Interviewer: The target is the LytR/CpsA/Psr regulator C-terminal domain-containing protein from unclassified Frigoribacterium.

Target sequence: MASTFGLSACSRDTFEERFASQLLIASDIGLDDSDSVAAVSGTGGGPTPTTLKYFLEGTDVGEEVAQGLTDAGFTADDSLNQVWEREKGGLHQLVVLTPYSSDESFAIERGTSDERYVASDDGIRVTIA

Starting minibinder: DYMEEQLKIIYKEIGGDNASLDDVRKLARYIKKKIKDKEDRRRFLNVLLDLAAGEPNLDYDDLVKIVDEYAQ

Predicted starting complex, target first:
Amino acid sequence: MASTFGLSACSRDTFEERFASQLLIASDIGLDDSDSVAAVSGTGGGPTPTTLKYFLEGTDVGEEVAQGLTDAGFTADDSLNQVWEREKGGLHQLVVLTPYSSDESFAIERGTSDERYVASDDGIRVTIA
Amino acid sequence: DYMEEQLKIIYKEIGGDNASLDDVRKLARYIKKKIKDKEDRRRFLNVLLDLAAGEPNLDYDDLVKIVDEYAQ
Repeated sequence: MASTFGLSACSRDTFEERFASQLLIASDIGLDDSDSVAAVSGTGGGPTPTTLKYFLEGTDVGEEVAQGLTDAGFTADDSLNQVWEREKGGLHQLVVLTPYSSDESFAIERGTSDERYVASDDGIRVTIA
Repeated sequence: DYMEEQLKIIYKEIGGDNASLDDVRKLARYIKKKIKDKEDRRRFLNVLLDLAAGEPNLDYDDLVKIVDEYAQ
């Protein structure tokens, strides 16, 4: 009755809510002002949950992004230091930092795959779950 | 289930195209730390085993040993 729109499109509503949350996390950790390429990718295609990825080039970018995560209240896991976690508003939030090397190439996807990011330097891929 | 989905995301990012046995062990330790209920812990360690069993370079017996070690 009341929430017909939301109930009738649970898969689409879930995707939109998830993407909005990922963008807020990116903003919290300082990525919305980055010079780096942002990409959205799915973790299985279709209505499955997606990740939001940022590619940050530079030899010192790892410390900068880790500081942004720390300032936003994320903590690196003791046993998996690439894994950063935060509890906020009753939600468990996850960010994974993955180093990449100069000349690596990545598809930039949101429904198409003709665009690629080619790294000019070593960097960090920031994956927001 | 957020936890199972998150484990799959972490696996892909940590292990990439060719996860090592050490990558699997680190993930098993993560699961044990995060999940205190032993029945649930075994369930998520079995998810990890299924993911890692697809790796052509990993010996299944070694994976089972890791799962059994961290399920305790």

Designer: Every structure and outcome here is computed rather than measured.

Interviewer: The starting binder is our template. I'm worried that E5→Q, E13→V and R29→L might wreck binding. Should I be?

Designer: Yes, binding is predicted to be far worse, with no reliable placement on the target. In the template's first helix, E5 forms a salt bridge with the target's R18. E13 bridges to the target's K53 and R125 and hydrogen-bonds to T98 and T127. Removing both negative charges probably matters more than changing R29, which only grazes the target.

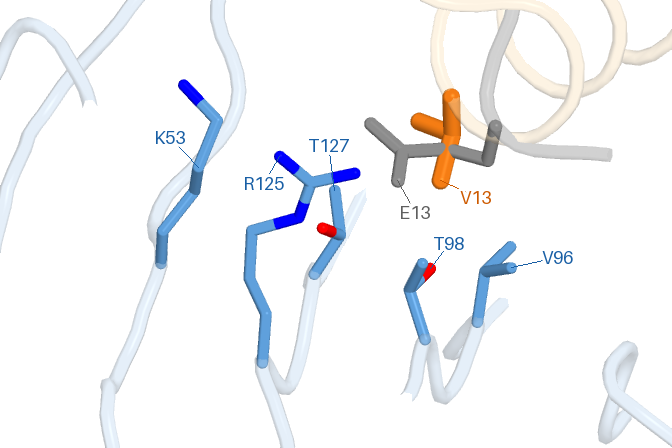
E13→V is shown beside the target's K53, T98, R125 and T127, with the old side chain gray, the new one orange and target residues blue. Throughout, dashed lines are the polar contacts of just the one model drawn; the text counts only contacts that most of the models share.

Interviewer: Imagine a candidate differing only by Q6→M and I10→L. How would its affinity compare?

Designer: Predicted affinity is lower. On the target, M6 keeps glutamine's contact with L94 and adds A129, while L10 rests against V83 and L94 as isoleucine does. Those contacts don't explain the drop.

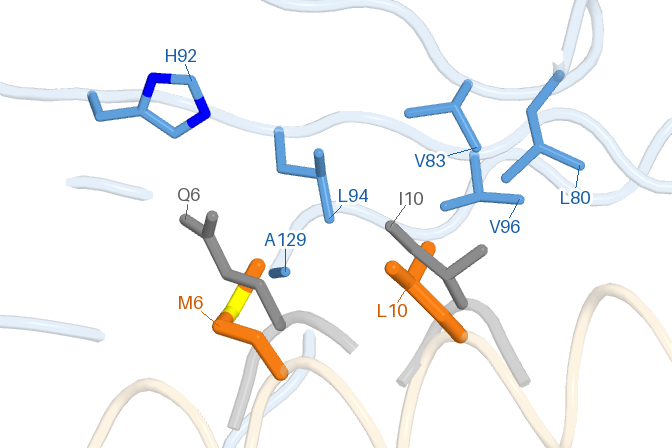
I10→L and Q6→M are shown with the target's V83, L94 and A129.

Interviewer: Would Y2→E with I10→Y tighten or loosen the grip?

Designer: Loosen it greatly, by prediction, leaving no trustworthy pose. Y2 has no lasting target contact in this template, but I10 sits on the hydrophobic strand residues V83 and L94 of the target. A bulky tyrosine may not fit there.

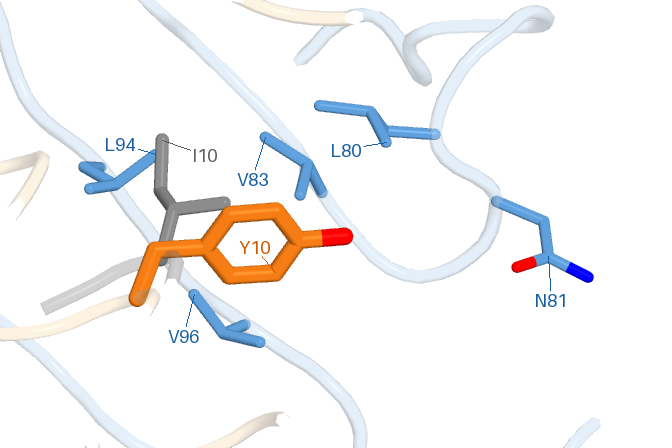
I10→Y is shown with the target's L80, V83 and L94.

Interviewer: If I9→V, Y30→W and F44→Y were the only differences, would binding stay the same?

Designer: No, it is predicted to increase, so all three replacements enter the template. The smaller V9 keeps the target's T51 and A129. W30, in the second helix, retains tyrosine's packing on the target's L80 and hydrogen bond to E85, but loses its packing on D77 and E85. Position 44, in the third helix, makes no steady contact either way, and E13 loses its bridge to the target's K53. The gain isn't evident from these contacts, and no single replacement can claim it.

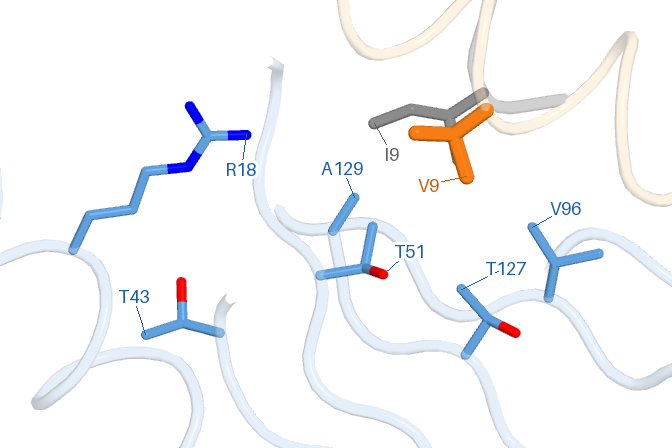
I9→V is shown with the target's T51, T127 and A129.

Interviewer: Should I fear for binding with E13→A, K26→M and K34→N?

Designer: Yes, the prediction is far worse, and the pose is uncertain. Alanine cannot make E13's polar bonds, and asparagine cannot keep K34's salt bridge with the target's E85. K26 lies against the target's L80, which methionine might also manage, so I suspect the lost charge pairs.

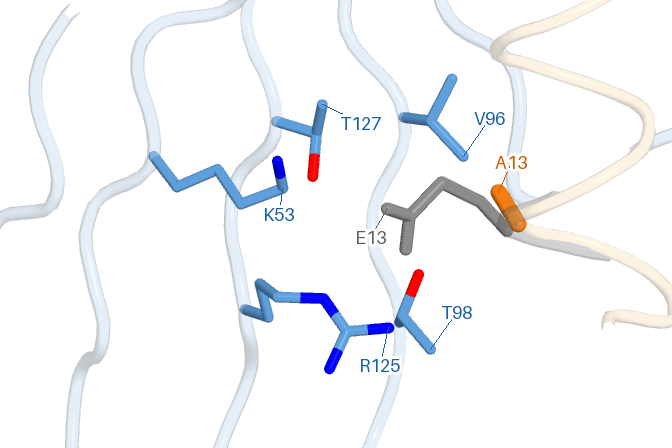
E13→A, laid onto the template's pose, is shown with the target's T98, R125 and T127.

Interviewer: Picture the template with Q6→S, E13→N and L27→V. How does affinity compare?

Designer: It is expected to be lower. N13 hydrogen-bonds to the target's R125 and T127, but loses the salt bridge and the bond to T98. S6 gives up the bond that Q6 makes in this template to the target's H92 backbone, and hardly reaches L94. V27 nearly loses the target's L80. Shorter side chains seem to cost more than new contacts from Y2, V9 and R29 return.

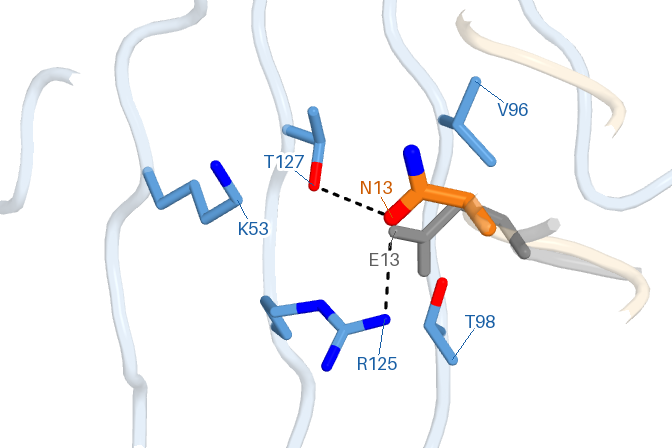
E13→N is shown with the target's T98, R125 and T127.

Interviewer: Do I10→L and R29→A tighten or loosen the hold?

Designer: They are predicted to loosen it. L10 still meets the target's V83 and L94, A29 loses arginine's faint touch on S79, and the binder's K33 loses a bridge to the target's D78. Both candidates with L10 fall behind, hinting that isoleucine's branching fits better, though neither isolates it.

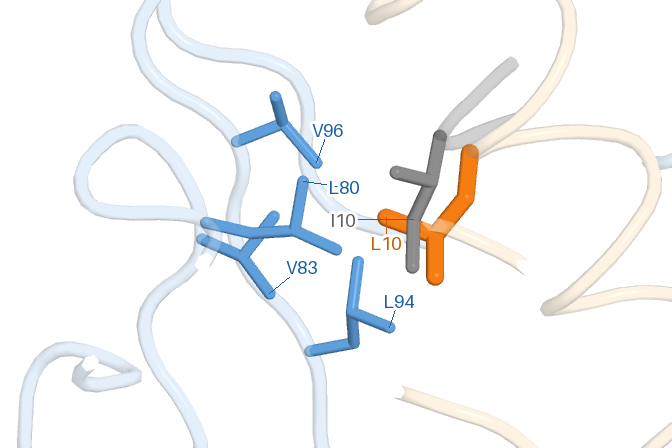
I10→L is shown with the target's V83, L94 and V96.

Interviewer: With only K8→L and K33→R, would binding be unchanged?

Designer: No, modelled binding decreases. L8 gains a contact with the target's loop residue P49, and E13 recovers its bridge to K53. However, K33 pairs with the target's D77 and D78, whereas arginine keeps D77 and trades D78 for a hydrogen bond to S79. Lysine may suit that acidic loop better.

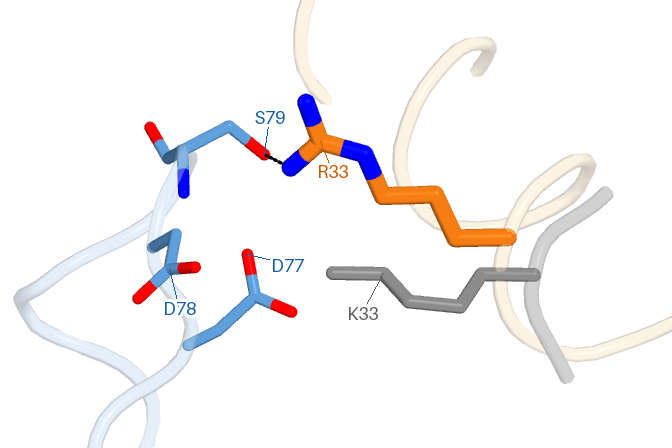
K33→R is shown with the target's D77, D78 and S79.

Interviewer: Could Q6→M with I14→T damage binding?

Designer: Yes, it is predicted to worsen. M6 stays on the target's L94 but cannot make glutamine's hydrogen bond to H92. I14 lies across the target's L80 and Q82, while the smaller, more polar threonine keeps only Q82. V9 also loses the target's A129, so the packing looks thinner overall.

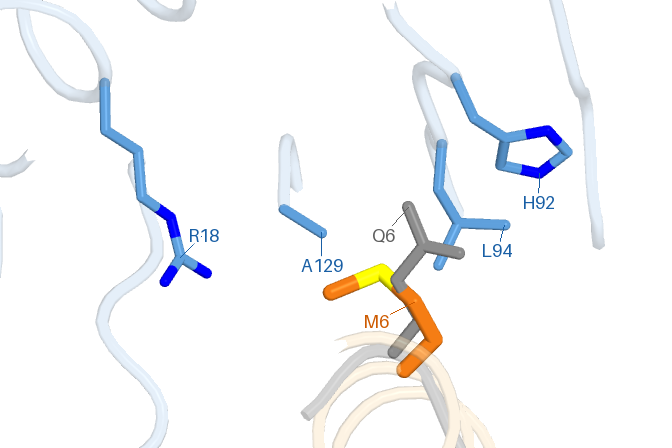
Q6→M is shown with the target's H92, L94 and A129.

Interviewer: Suppose a candidate carries V9→L and I14→Y. Where does its affinity stand?

Designer: Far lower, in the prediction. Both keep their target partners, and L9 adds T127. Yet Q6 loses its hydrogen bond to the target's H92, and E13 its bond to T127. The extra bulk may nudge the helix out of position.

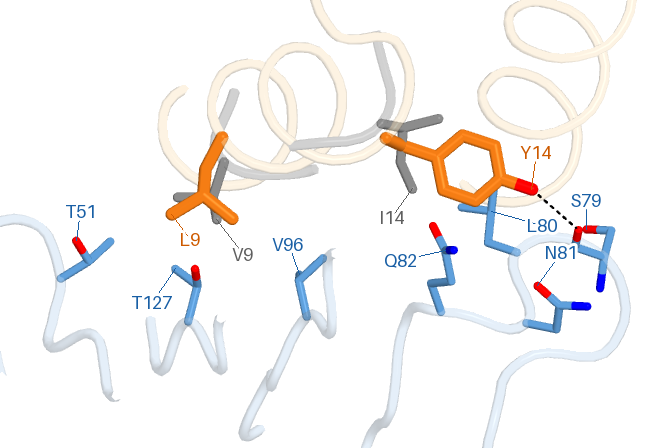
V9→L and I14→Y are shown with the target's T51, L80, Q82 and T127.

Interviewer: Is the grip tighter or looser with Y2→D, Q6→T and V9→Y?

Designer: Much looser, as computed, with no dependable pose. In this template, Y2 and Q6 both hydrogen-bond to the target's H92 backbone, which shorter residues may not reach. Tyrosine could also crowd V9's place against the target's T51 and A129.

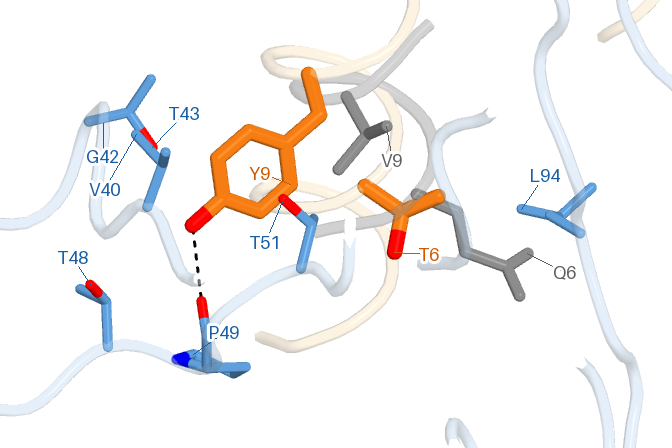
V9→Y and Q6→T are shown with the target's P49, T51 and L94.

Interviewer: If only E5→D and I14→S differed, would binding hold steady?

Designer: No, it is expected to decrease. D5 preserves the salt bridge to the target's R18 and adds packing on P49. S14 hydrogen-bonds to the target's Q82 but gives up isoleucine's packing there and on L80. That lost hydrophobic cover is the likelier cause.

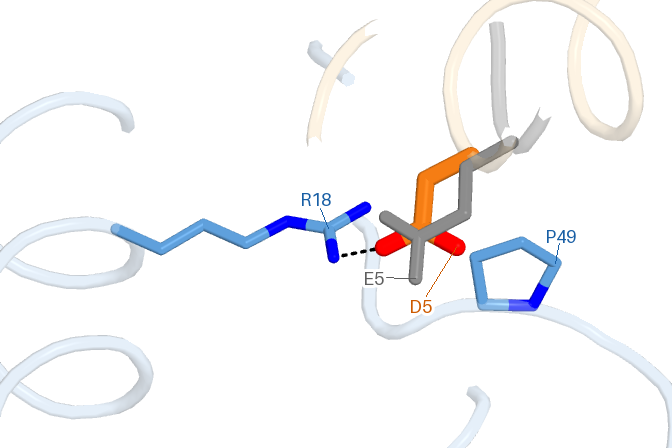
E5→D is shown with the target's R18 and P49.

Interviewer: Need I worry about I10→N with K26→R?

Designer: Yes, predicted binding is far worse, and the binder finds no convincing position. Asparagine would put a polar amide against the target's hydrophobic V83 and L94. That seems harsher than swapping one long, positive side chain for another beside the target's L80.

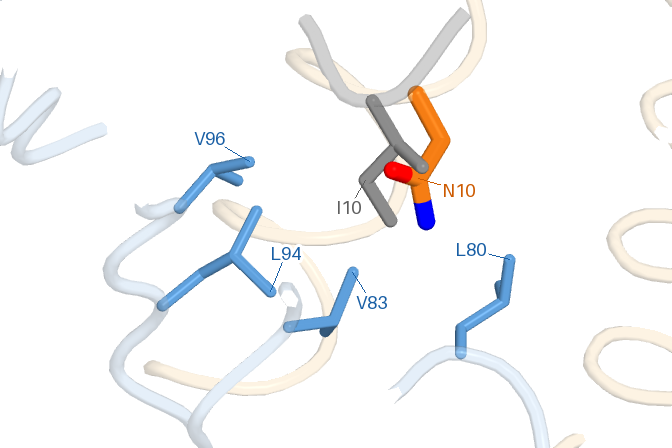
I10→N, laid onto the template's pose, is shown with the target's V83 and L94.

Interviewer: Imagine Q6→R, E13→L and K34→D together. How would affinity compare?

Designer: It is predicted to be far lower, again without a credible pose. Leucine cannot make E13's polar bonds, and aspartate would put a negative charge where K34 pairs with the target's E85. Arginine may also sit poorly on the target's L94. Any of these could contribute.

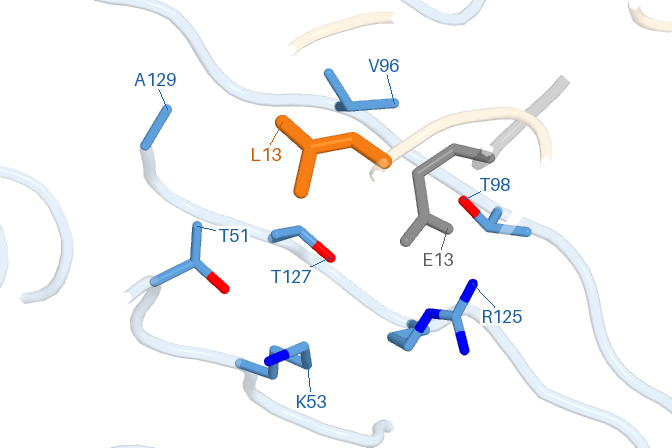
E13→L is shown with the target's K53, T98, R125 and T127.

Interviewer: Would Q6→F with K8→I tighten or loosen the grip?

Designer: Tighten it, by prediction, and both replacements join the template. F6 gives up the backbone hydrogen bond but spreads over the target's H92, Q93, L94 and A129. I8 reaches the target's P49, where lysine has no steady contact. Meanwhile, Y2 settles against the target's H92, V9 gains L94, and E13 regains K53. A broad ring may cover this patch better than methionine does, although the two replacements aren't separated.

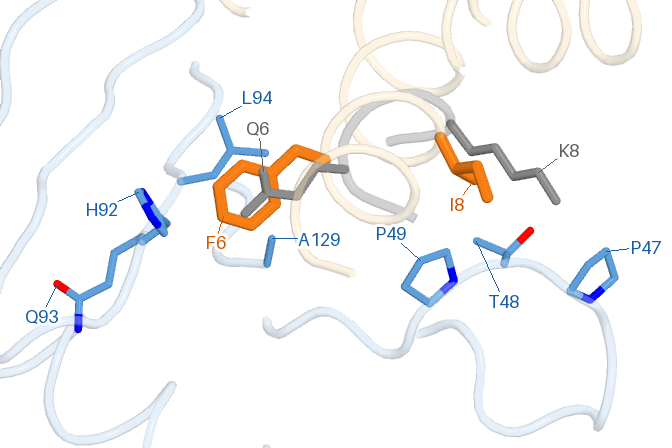
Q6→F and K8→I are shown with the target's P49, H92, Q93, L94 and A129.

Interviewer: If E13→H and K34→R were the only differences, would binding remain the same?

Designer: No, it is predicted to decrease. R34 keeps the bridge to the target's E85. H13 keeps the target's V96 and T127 but loses the bridges to K53 and R125 and the bond to T98. The missing negative charge is the likely reason.

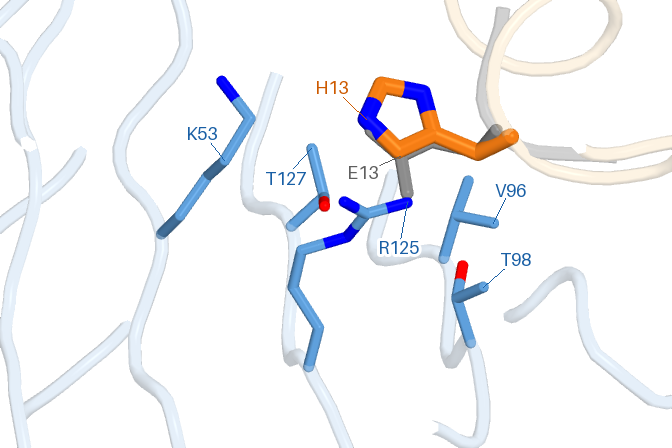
E13→H is shown with the target's K53, T98, R125 and T127.

Interviewer: Which design comes out best?

Designer: The template carrying Q6→F, K8→I, I9→V, Y30→W and F44→Y. Its predicted binding is far better than the starting binder's, and its interface is modelled with confidence.

Final sequence: DYMEEFLIVIYKEIGGDNASLDDVRKLARWIKKKIKDKEDRRRYLNVLLDLAAGEPNLDYDDLVKIVDEYAQ

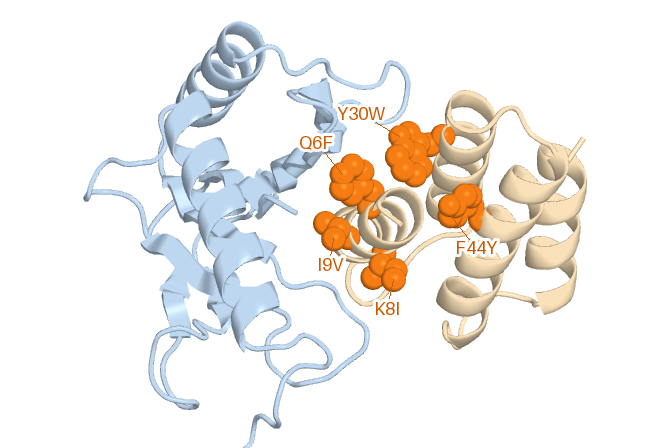
The whole final complex is shown with the target pale blue, the binder pale orange and side chains that differ from the start as orange spheres.

Interviewer: What does this target want from a binder?

Designer: The predictions favor a first helix that combines well-fitted hydrophobic residues with acidic anchors. Glutamate at 13 meets the target's K53, R125, T98 and T127, and an acid at 5 meets R18. Between them, the favored set is phenylalanine at 6 over the target's H92 to L94, isoleucine at 8 on P49, a small valine at 9 against T51 and A129, and isoleucine at 10 on V83 and L94. Isoleucine at 14 covers the target's Q82.

In the second helix, they favor K26, L27 and W30 around the target's L80, with W30 also hydrogen-bonding to E85. Lysines at 33 and 34 pair with the target's D77 and E85.

Since replacements always come in groups, the cautions are inferences. The predictions argue against losing the charge at 13 or 34, especially with a nonpolar residue at 13. They also disfavor bulk at 9, polar or aromatic residues at 10 and 14, and even leucine at 10.